# Sequence changes in a minibinder against a Fundidesulfovibrio Hpt domain-containing protein

The target was an Hpt domain-containing protein from Fundidesulfovibrio.

Target sequence: MDINRVPQALRPLLPEFVASGRETLARVREAVAAGEWEAARKAAHALKGSCQLFQLRELGEAARLAEEALLRGEGAREELREFEELLEAVASGK

Starting sequence of the 86-residue minibinder: MKKKEELLELLAEFILVVVKVLGDPEEVKKTREYYDKLQEDNSEEYLEEIFKIAVKVILKKAKDDSFLQKILRRLFRLREEFAEAS

Here is the predicted structure of the unmutated complex.
Amino acid sequence: MDINRVPQALRPLLPEFVASGRETLARVREAVAAGEWEAARKAAHALKGSCQLFQLRELGEAARLAEEALLRGEGAREELREFEELLEAVASGK
Amino acid sequence: MKKKEELLELLAEFILVVVKVLGDPEEVKKTREYYDKLQEDNSEEYLEEIFKIAVKVILKKAKDDSFLQKILRRLFRLREEFAEAS
Repeated sequence: MDINRVPQALRPLLPEFVASGRETLARVREAVAAGEWEAARKAAHALKGSCQLFQLRELGEAARLAEEALLRGEGAREELREFEELLEAVASGK
Repeated sequence: MKKKEELLELLAEFILVVVKVLGDPEEVKKTREYYDKLQEDNSEEYLEEIFKIAVKVILKKAKDDSFLQKILRRLFRLREEFAEAS
């Protein structure tokens, strides 16, 4: 995943993007565990929007797939795991 | 401190990204049109119009989104830097 795609104006916010992504991912998982599907979907939608702003395509695709699964009332476990792996790659500069 | 032209390009590109992601089709069309005009003559009037659109689309969604609030603050900071550049 190439962080050089991140718009130059937004690059200083990469630490905050990662922190926000981790927090929101936790909220999605908590909502799924509670069976609160609309809350889970809304949190995943926010993840997707943030990834689109930062032009991190692979991360955004994982968030989009998670949102779609949550809209169907599915747990999105695979999609959330993929998102988390990609997010941690951003955090470590890979 | 960045040169005014560099700040204009950074701000205009930031605005375009924000509106493309958060705006409705009419907002995107207008922003793209004014963005293209900026590439031709660097008029601050075009910049001011698309800046207003960017603020509007972020505000519609920022009430419950603390990360979008950070994005909005970055937008205003860049606008201030642009205004202060000479």

All structures and outcomes were computed rather than measured, with the effect of each swap inferred from the predicted interface.

(1) The swap F67L fell in helix 4 of the binder, where the phenylalanine lay against target E16, F17, S20, S50 and F54. It would seem that F67L left predicted affinity for the target far higher, and the mutant became the parent, the design on which further swaps were made. Leucine kept all of these contacts except S50, and binder I71 came to rest on target L10. The smaller hydrophobic side chain may have fitted this partly aromatic patch better, letting the helix settle against the target.

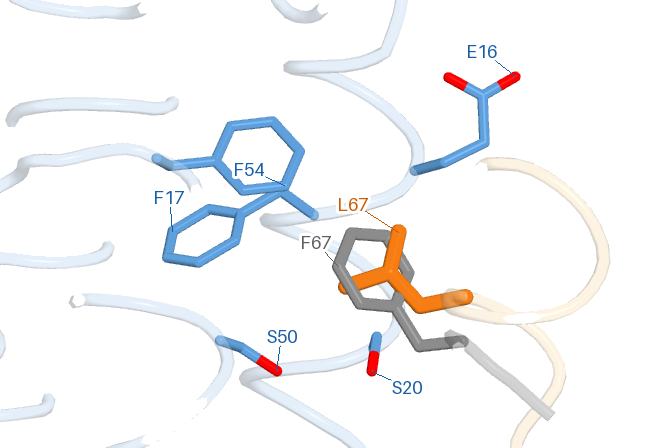
F67L beside target E16, F17, S20, S50 and F54, with the old side chain in gray, the new one in orange and target residues in blue. In every panel, a dashed line is a polar contact in that particular model; the description keeps to bonds found in a majority of the models.

(2) In F14Y+L67Q, the helix 1 phenylalanine had touched target A9 and L10, and the leucine had touched target E16, F17, S20 and F54. The model suggested that the pair left affinity far lower than before, so the parent was kept. The mutant could not be placed reliably on the target. A polar amide probably suited the target's aromatic rings poorly, although the hydroxyl added at position 14 could also have contributed.

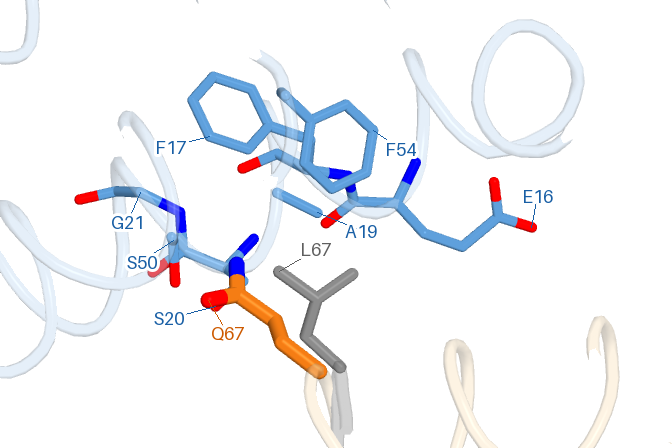
L67Q, overlaid on the parent's pose, near target E16, F17, S20 and F54.

(3) L67E+L78A replaced the same leucine along with another in helix 4 that only grazed target A9. Given these swaps, the binder was expected to bind far worse, and neither was retained. No dependable binding pose emerged. The cost of burying a carboxylate beside target F17 and F54, close to the like-charged E16, was a plausible cause, but it was not separated from the effect of L78A.

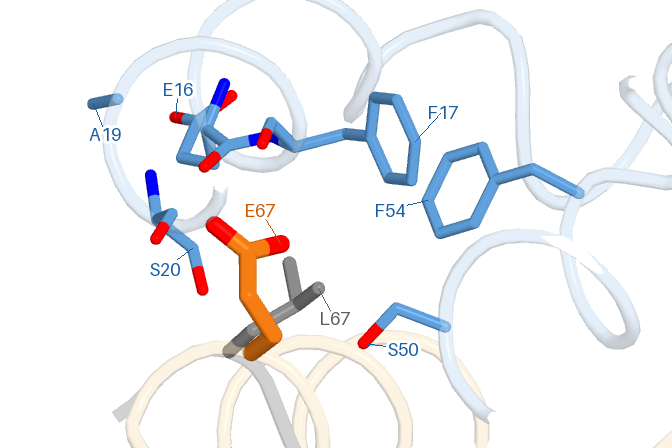
L67E, overlaid on the parent's pose, near target E16, F17, S20 and F54.

(4) R74A removed a helix 4 arginine that hydrogen-bonded to the backbone of target A9 and leaned on target L13. This swap appeared to leave predicted affinity far lower, and the arginine stayed. Alanine made only marginal contact with A9. Binder K70 picked up target L13, but binder L10 and V17 lost target A9 and P7, respectively. The long arginine probably anchored helix 4 to a backbone carbonyl and thereby helped hold helix 1 in position as well.

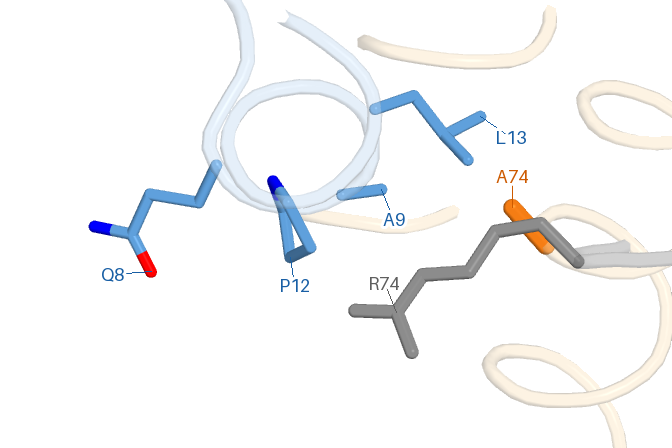
R74A beside target Q8, A9, P12 and L13.

(5) L67K+I71F altered successive turns of helix 4, where the leucine sat by target F17 and F54 and the isoleucine by target L10. The model put affinity far below that of the parent, and the mutant was dropped. Its position on the target was too uncertain for contacts to be assigned. A charge in the hydrophobic patch, crowding by the new ring, or both could have been responsible.

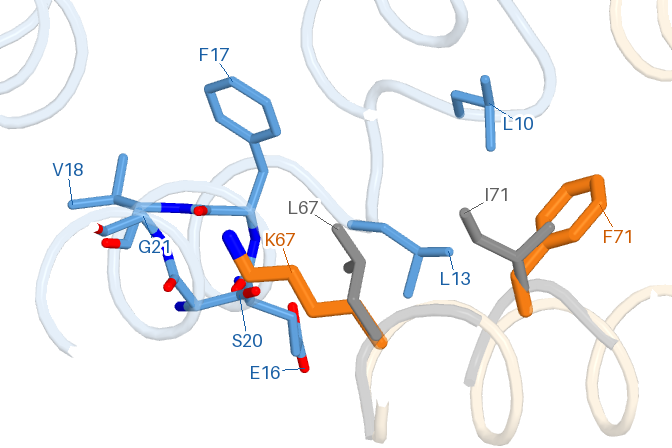
L67K+I71F, overlaid on the parent's pose, near target L10, L13, E16, F17 and S20.

(6) I71V alone shortened the side chain that rested on target L10. With this swap, the binder was predicted to bind about as well as before, and the parent was unchanged. Valine kept target L10 and also met target L53, while binder V17 lost its contact with L53. The site evidently tolerated a slightly smaller branched hydrophobic residue, with the gain and loss perhaps cancelling.

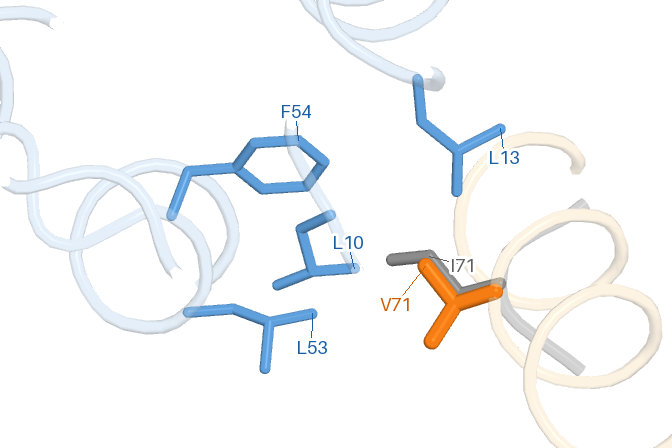
I71V beside target L10, L13, L53 and F54.

(7) V17F+V21E replaced two helix 1 valines, the first in contact with target P7 and L53 and the second with target Q52 and L53. It would seem that the pair left computed affinity far lower, and it was not carried forward. The phenylalanine reached target P7, L10, L53 and Q55, whereas the glutamate kept only L53. Binder I71 gained target L53, and binder L67 lost target S20. The ring may have wedged the binder out of position despite its wider reach, or the glutamate may have been unfavorable beside a leucine.

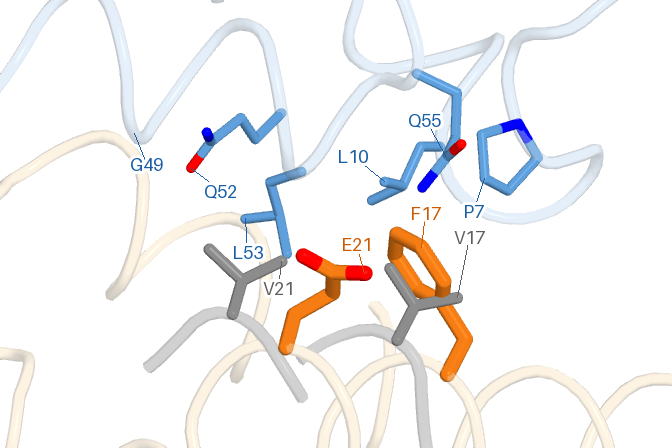
V17F+V21E beside target P7, L10, Q52, L53 and Q55.

(8) F14N+L67G+L68M+K70M changed both contacting helices. Binder F14 had lain on target A9 and L10, L67 on the aromatic patch and K70 on target E16, while L68 had just brushed target L53. The model suggested that affinity was far lower than before, and the parent stood. No trustworthy complex was obtained. Glycine would be expected to leave the patch uncovered and loosen helix 4, though no single swap could be blamed.

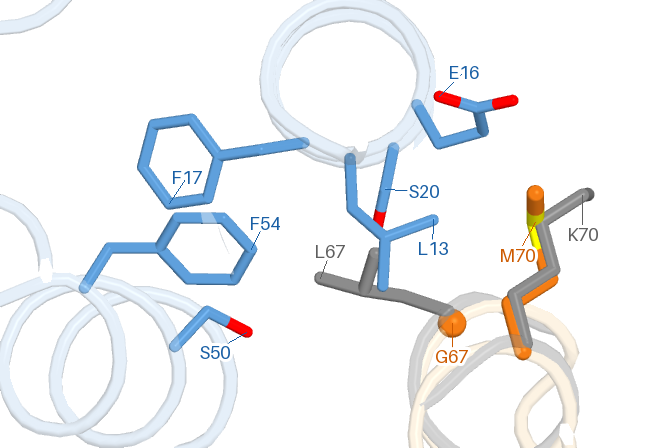
L67G+K70M, overlaid on the parent's pose, near target L13, E16, F17, S20 and F54.

(9) F14A+S66R removed the ring that touched target A9 and L10 and replaced a helix 4 serine that had no consistent target contact. Given both swaps, the binder was expected to bind better, and this mutant became the parent. The alanine only skimmed target A9, and the arginine found no stable partner, so the contacts did not explain the gain. The ring at position 14 was apparently dispensable, but neither swap was tested alone.

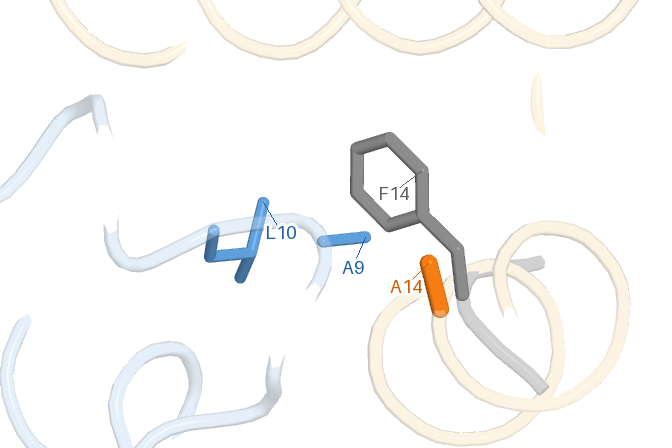
F14A beside target A9 and L10.

(10) In L10A+V17I+V21K+R74L, the binder's leucine had touched target Q8, and its two valines had together covered target P7, Q52 and L53. The arginine had bonded to the backbone of target A9 and lain against L13. The combination appeared to leave predicted affinity far lower and was discarded. The mutant had no well-defined placement. Leucine cannot make the arginine's side-chain hydrogen bond, a likely cause in view of R74A, although the helix 1 swaps may have added to the loss.

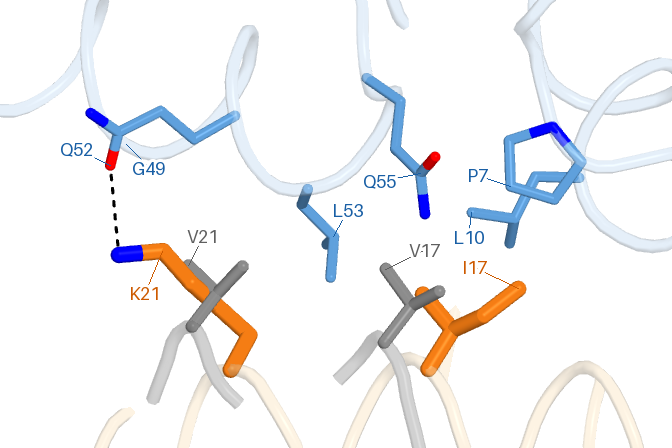
V17I+V21K with target P7, L10, Q52, L53 and Q55.

(11) V17S+V21L+L67K+R74W replaced the valines facing target P7, Q52 and L53, the leucine on the aromatic patch and the arginine bonded to target A9. The model indicated far lower affinity than for the parent, which was retained. The binding geometry was again unresolved. Lysine at position 67 and removal of R74 had each featured in earlier large losses, making them the likelier causes and leaving the effect of the valine swaps unknown.

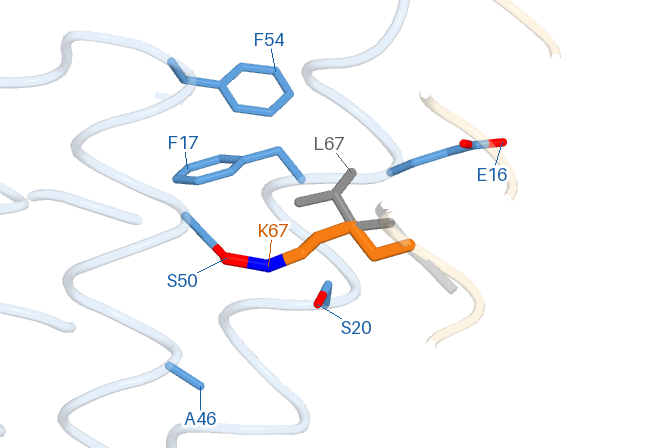
L67K with target E16, F17, S20, A46, S50 and F54.

(12) The next mutant was L10A+A62K+L68W+I71V. In the parent, binder L10 touched target Q8, the loop residue A62 had no regular partner, L68 grazed target L53, and I71 lay against target L10 and L13. With these swaps, the binder was predicted to bind better, and all four were carried forward. Binder W68 rested on target L53 and V71 on target L10 and L53, while A10 brushed target Q8 and A9 and K62 brushed target A46. Binder E13 newly met target P7 and hydrogen-bonded to the backbone of Q8, and binder V17 reached target Q55. The broad indole may have covered L53 more fully, and the alanine may have let helix 1 approach Q8. I71V had been neutral in an earlier parent, but the gain could not be assigned to any one swap.

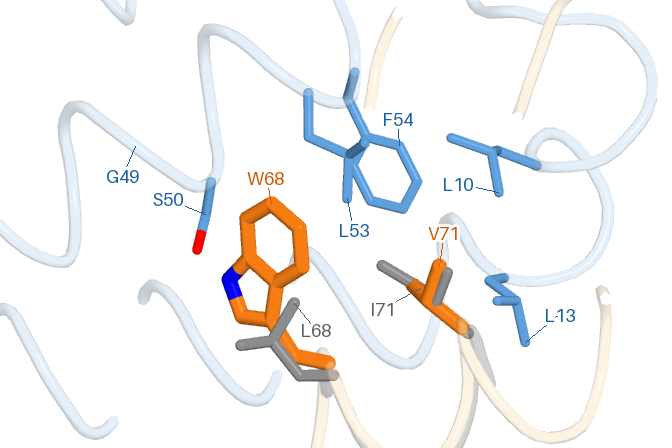
L68W+I71V beside target L10, L13, L53 and F54.

(13) K63P altered a binder loop lysine that made no lasting contact with the target. It would seem that the swap left predicted affinity about where it was, and it was not adopted. Proline likewise stayed clear of the target. The loop probably accommodated the stiffer residue without disturbing the contacting helices.

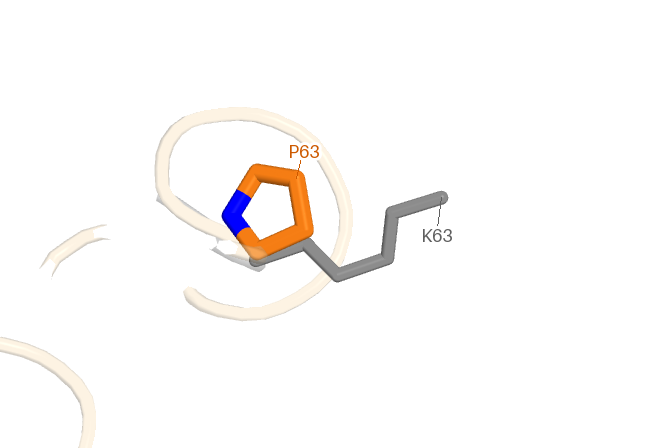
K63P, with no target residue near enough to be drawn.

(14) In E13N+I15V+V17A+A83L, binder E13 had touched target P7 and bonded to the backbone of Q8, and V17 had touched target L53 and Q55. Binder I15 in helix 1 and A83 in helix 4 had no persistent target contacts. The model suggested that affinity stayed roughly where it was, and the parent was kept. The asparagine disengaged and the alanine only skimmed target P7, L53 and Q55, while binder V18 gained L53. Either the lost contacts contributed little, or other changes, such as the new V18 contact, made up for them.

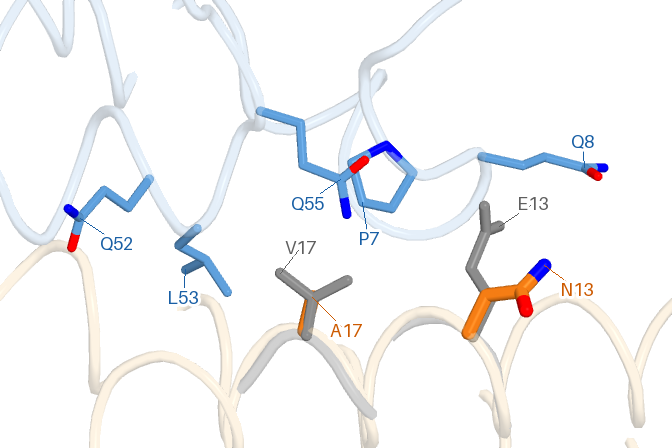
E13N+V17A beside target P7, Q8, Q52, L53 and Q55.

(15) K70L+V71M replaced a lysine that now formed a salt bridge with target E16 and the valine seated on target L10 and L53. Given this pair, the binder was expected to bind far worse, and the mutant was rejected. Leucine still touched E16 but could not pair with its charge, and methionine contacted target L10 and L13, giving up L53. Binder R66 took up a salt bridge with E16, yet binder E13 lost its bond to target Q8, V17 lost target Q55 and L78 lost target A9. The replacement bridge may have been a poor substitute, or the longer methionine may have shifted the binder.

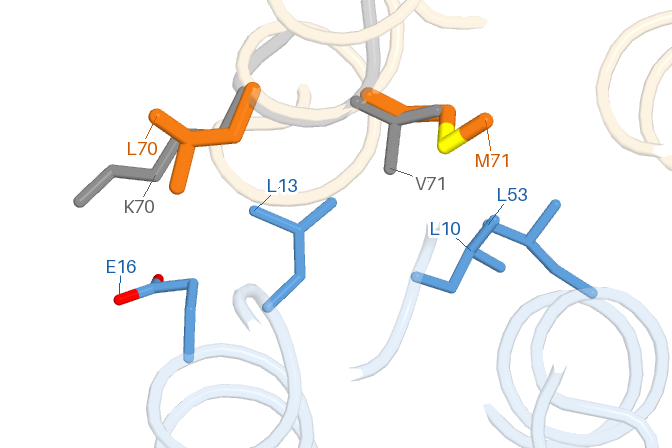
K70L+V71M beside target L10, L13, E16 and L53.

(16) K2Y changed a loop lysine near the binder's N terminus that did not consistently touch the target. The swap appeared to leave computed affinity essentially unchanged and was not kept. Tyrosine found no target partner either, which probably accounted for the outcome. Binder V21 lost its contact with target L53 at no evident cost.

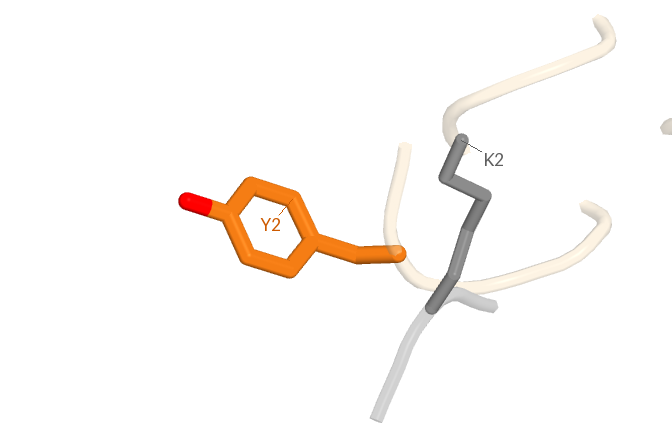
K2Y, with no target residue close enough to appear.

(17) In V21I+L78K, the valine had lain against target G49, Q52 and L53, and the leucine against target A9. The model suggested that the pair left affinity lower than before, so the parent remained. Isoleucine kept Q52 and L53 but lost G49, and lysine still touched A9. Binder A10, K70 and R74 gained packing contacts with target Q8, L13 and A9, respectively, while binder V17 lost target Q55. Isoleucine may have been too large to sit close to the glycine, or a charged residue may have suited the nonpolar A9 less well.

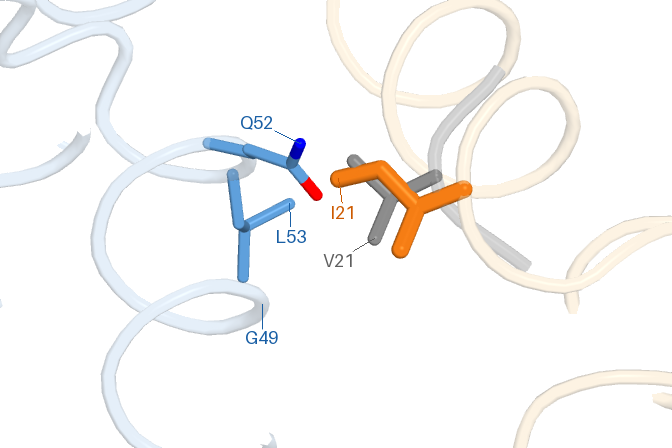
V21I beside target G49, Q52 and L53.

(18) R66F+V71E replaced an arginine in slight contact with target E23 and the valine on target L10 and L53. With these swaps, the binder was predicted to bind far worse, and neither was taken up. The mutant adopted no reliable pose. A carboxylate between two target leucines was the likelier cause, although removing a positive charge near target E23 could also have mattered.

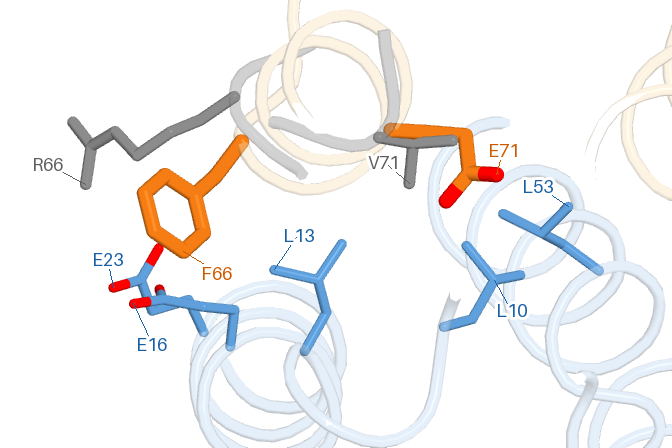
R66F+V71E, overlaid on the parent's pose, near target L10, L13, E16, E23 and L53.

The best design overall was mutant 12, which carried L10A+F14A+A62K+S66R+F67L+L68W+I71V relative to the start. It was predicted to bind far better than the starting design, and its interface was modelled with confidence.

Final sequence: MKKKEELLEALAEAILVVVKVLGDPEEVKKTREYYDKLQEDNSEEYLEEIFKIAVKVILKKKKDDRLWQKVLRRLFRLREEFAEAS

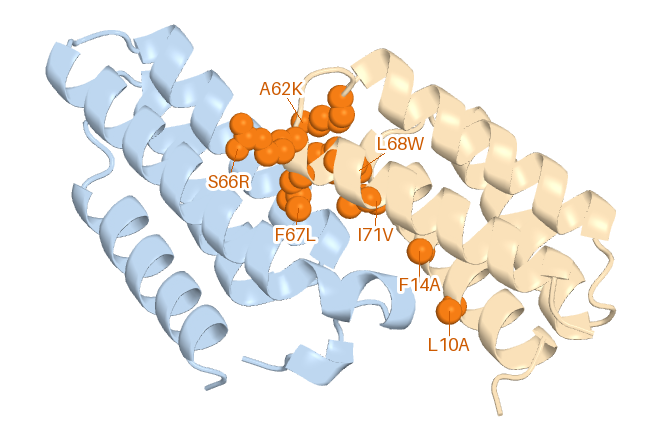
The final complex, with the target in pale blue, the binder in pale orange and side chains that differ from the start as orange spheres.

Taken together, the predictions favored a binder whose helix 4 laid hydrophobic side chains over target L10, F17, L53 and F54, with basic residues alongside. Single swaps gave the firmest evidence at two binder positions: leucine was much preferred to phenylalanine at 67, and arginine, bonded to the backbone of target A9, was much preferred to alanine at 74. Position 71 accepted either valine or isoleucine. Combined swaps gave more tentative support to tryptophan at 68 against target L53, lysine at 70 paired with target E16, and leucine at 78 against target A9.

On helix 1, the predictions favored compact side chains, with valine at 21 beside target G49, Q52 and L53, and alanines at 10 and 14 appearing in improved mutants. Binder E13 and V17 contacted the target but seemed replaceable, and the loop swaps at 2 and 63 made little difference. The changes to avoid were loss of R74 and, judging only from combined swaps, polar or charged residues or glycine at 67, bulkier, longer or charged residues at 71, and larger or charged residues at 21.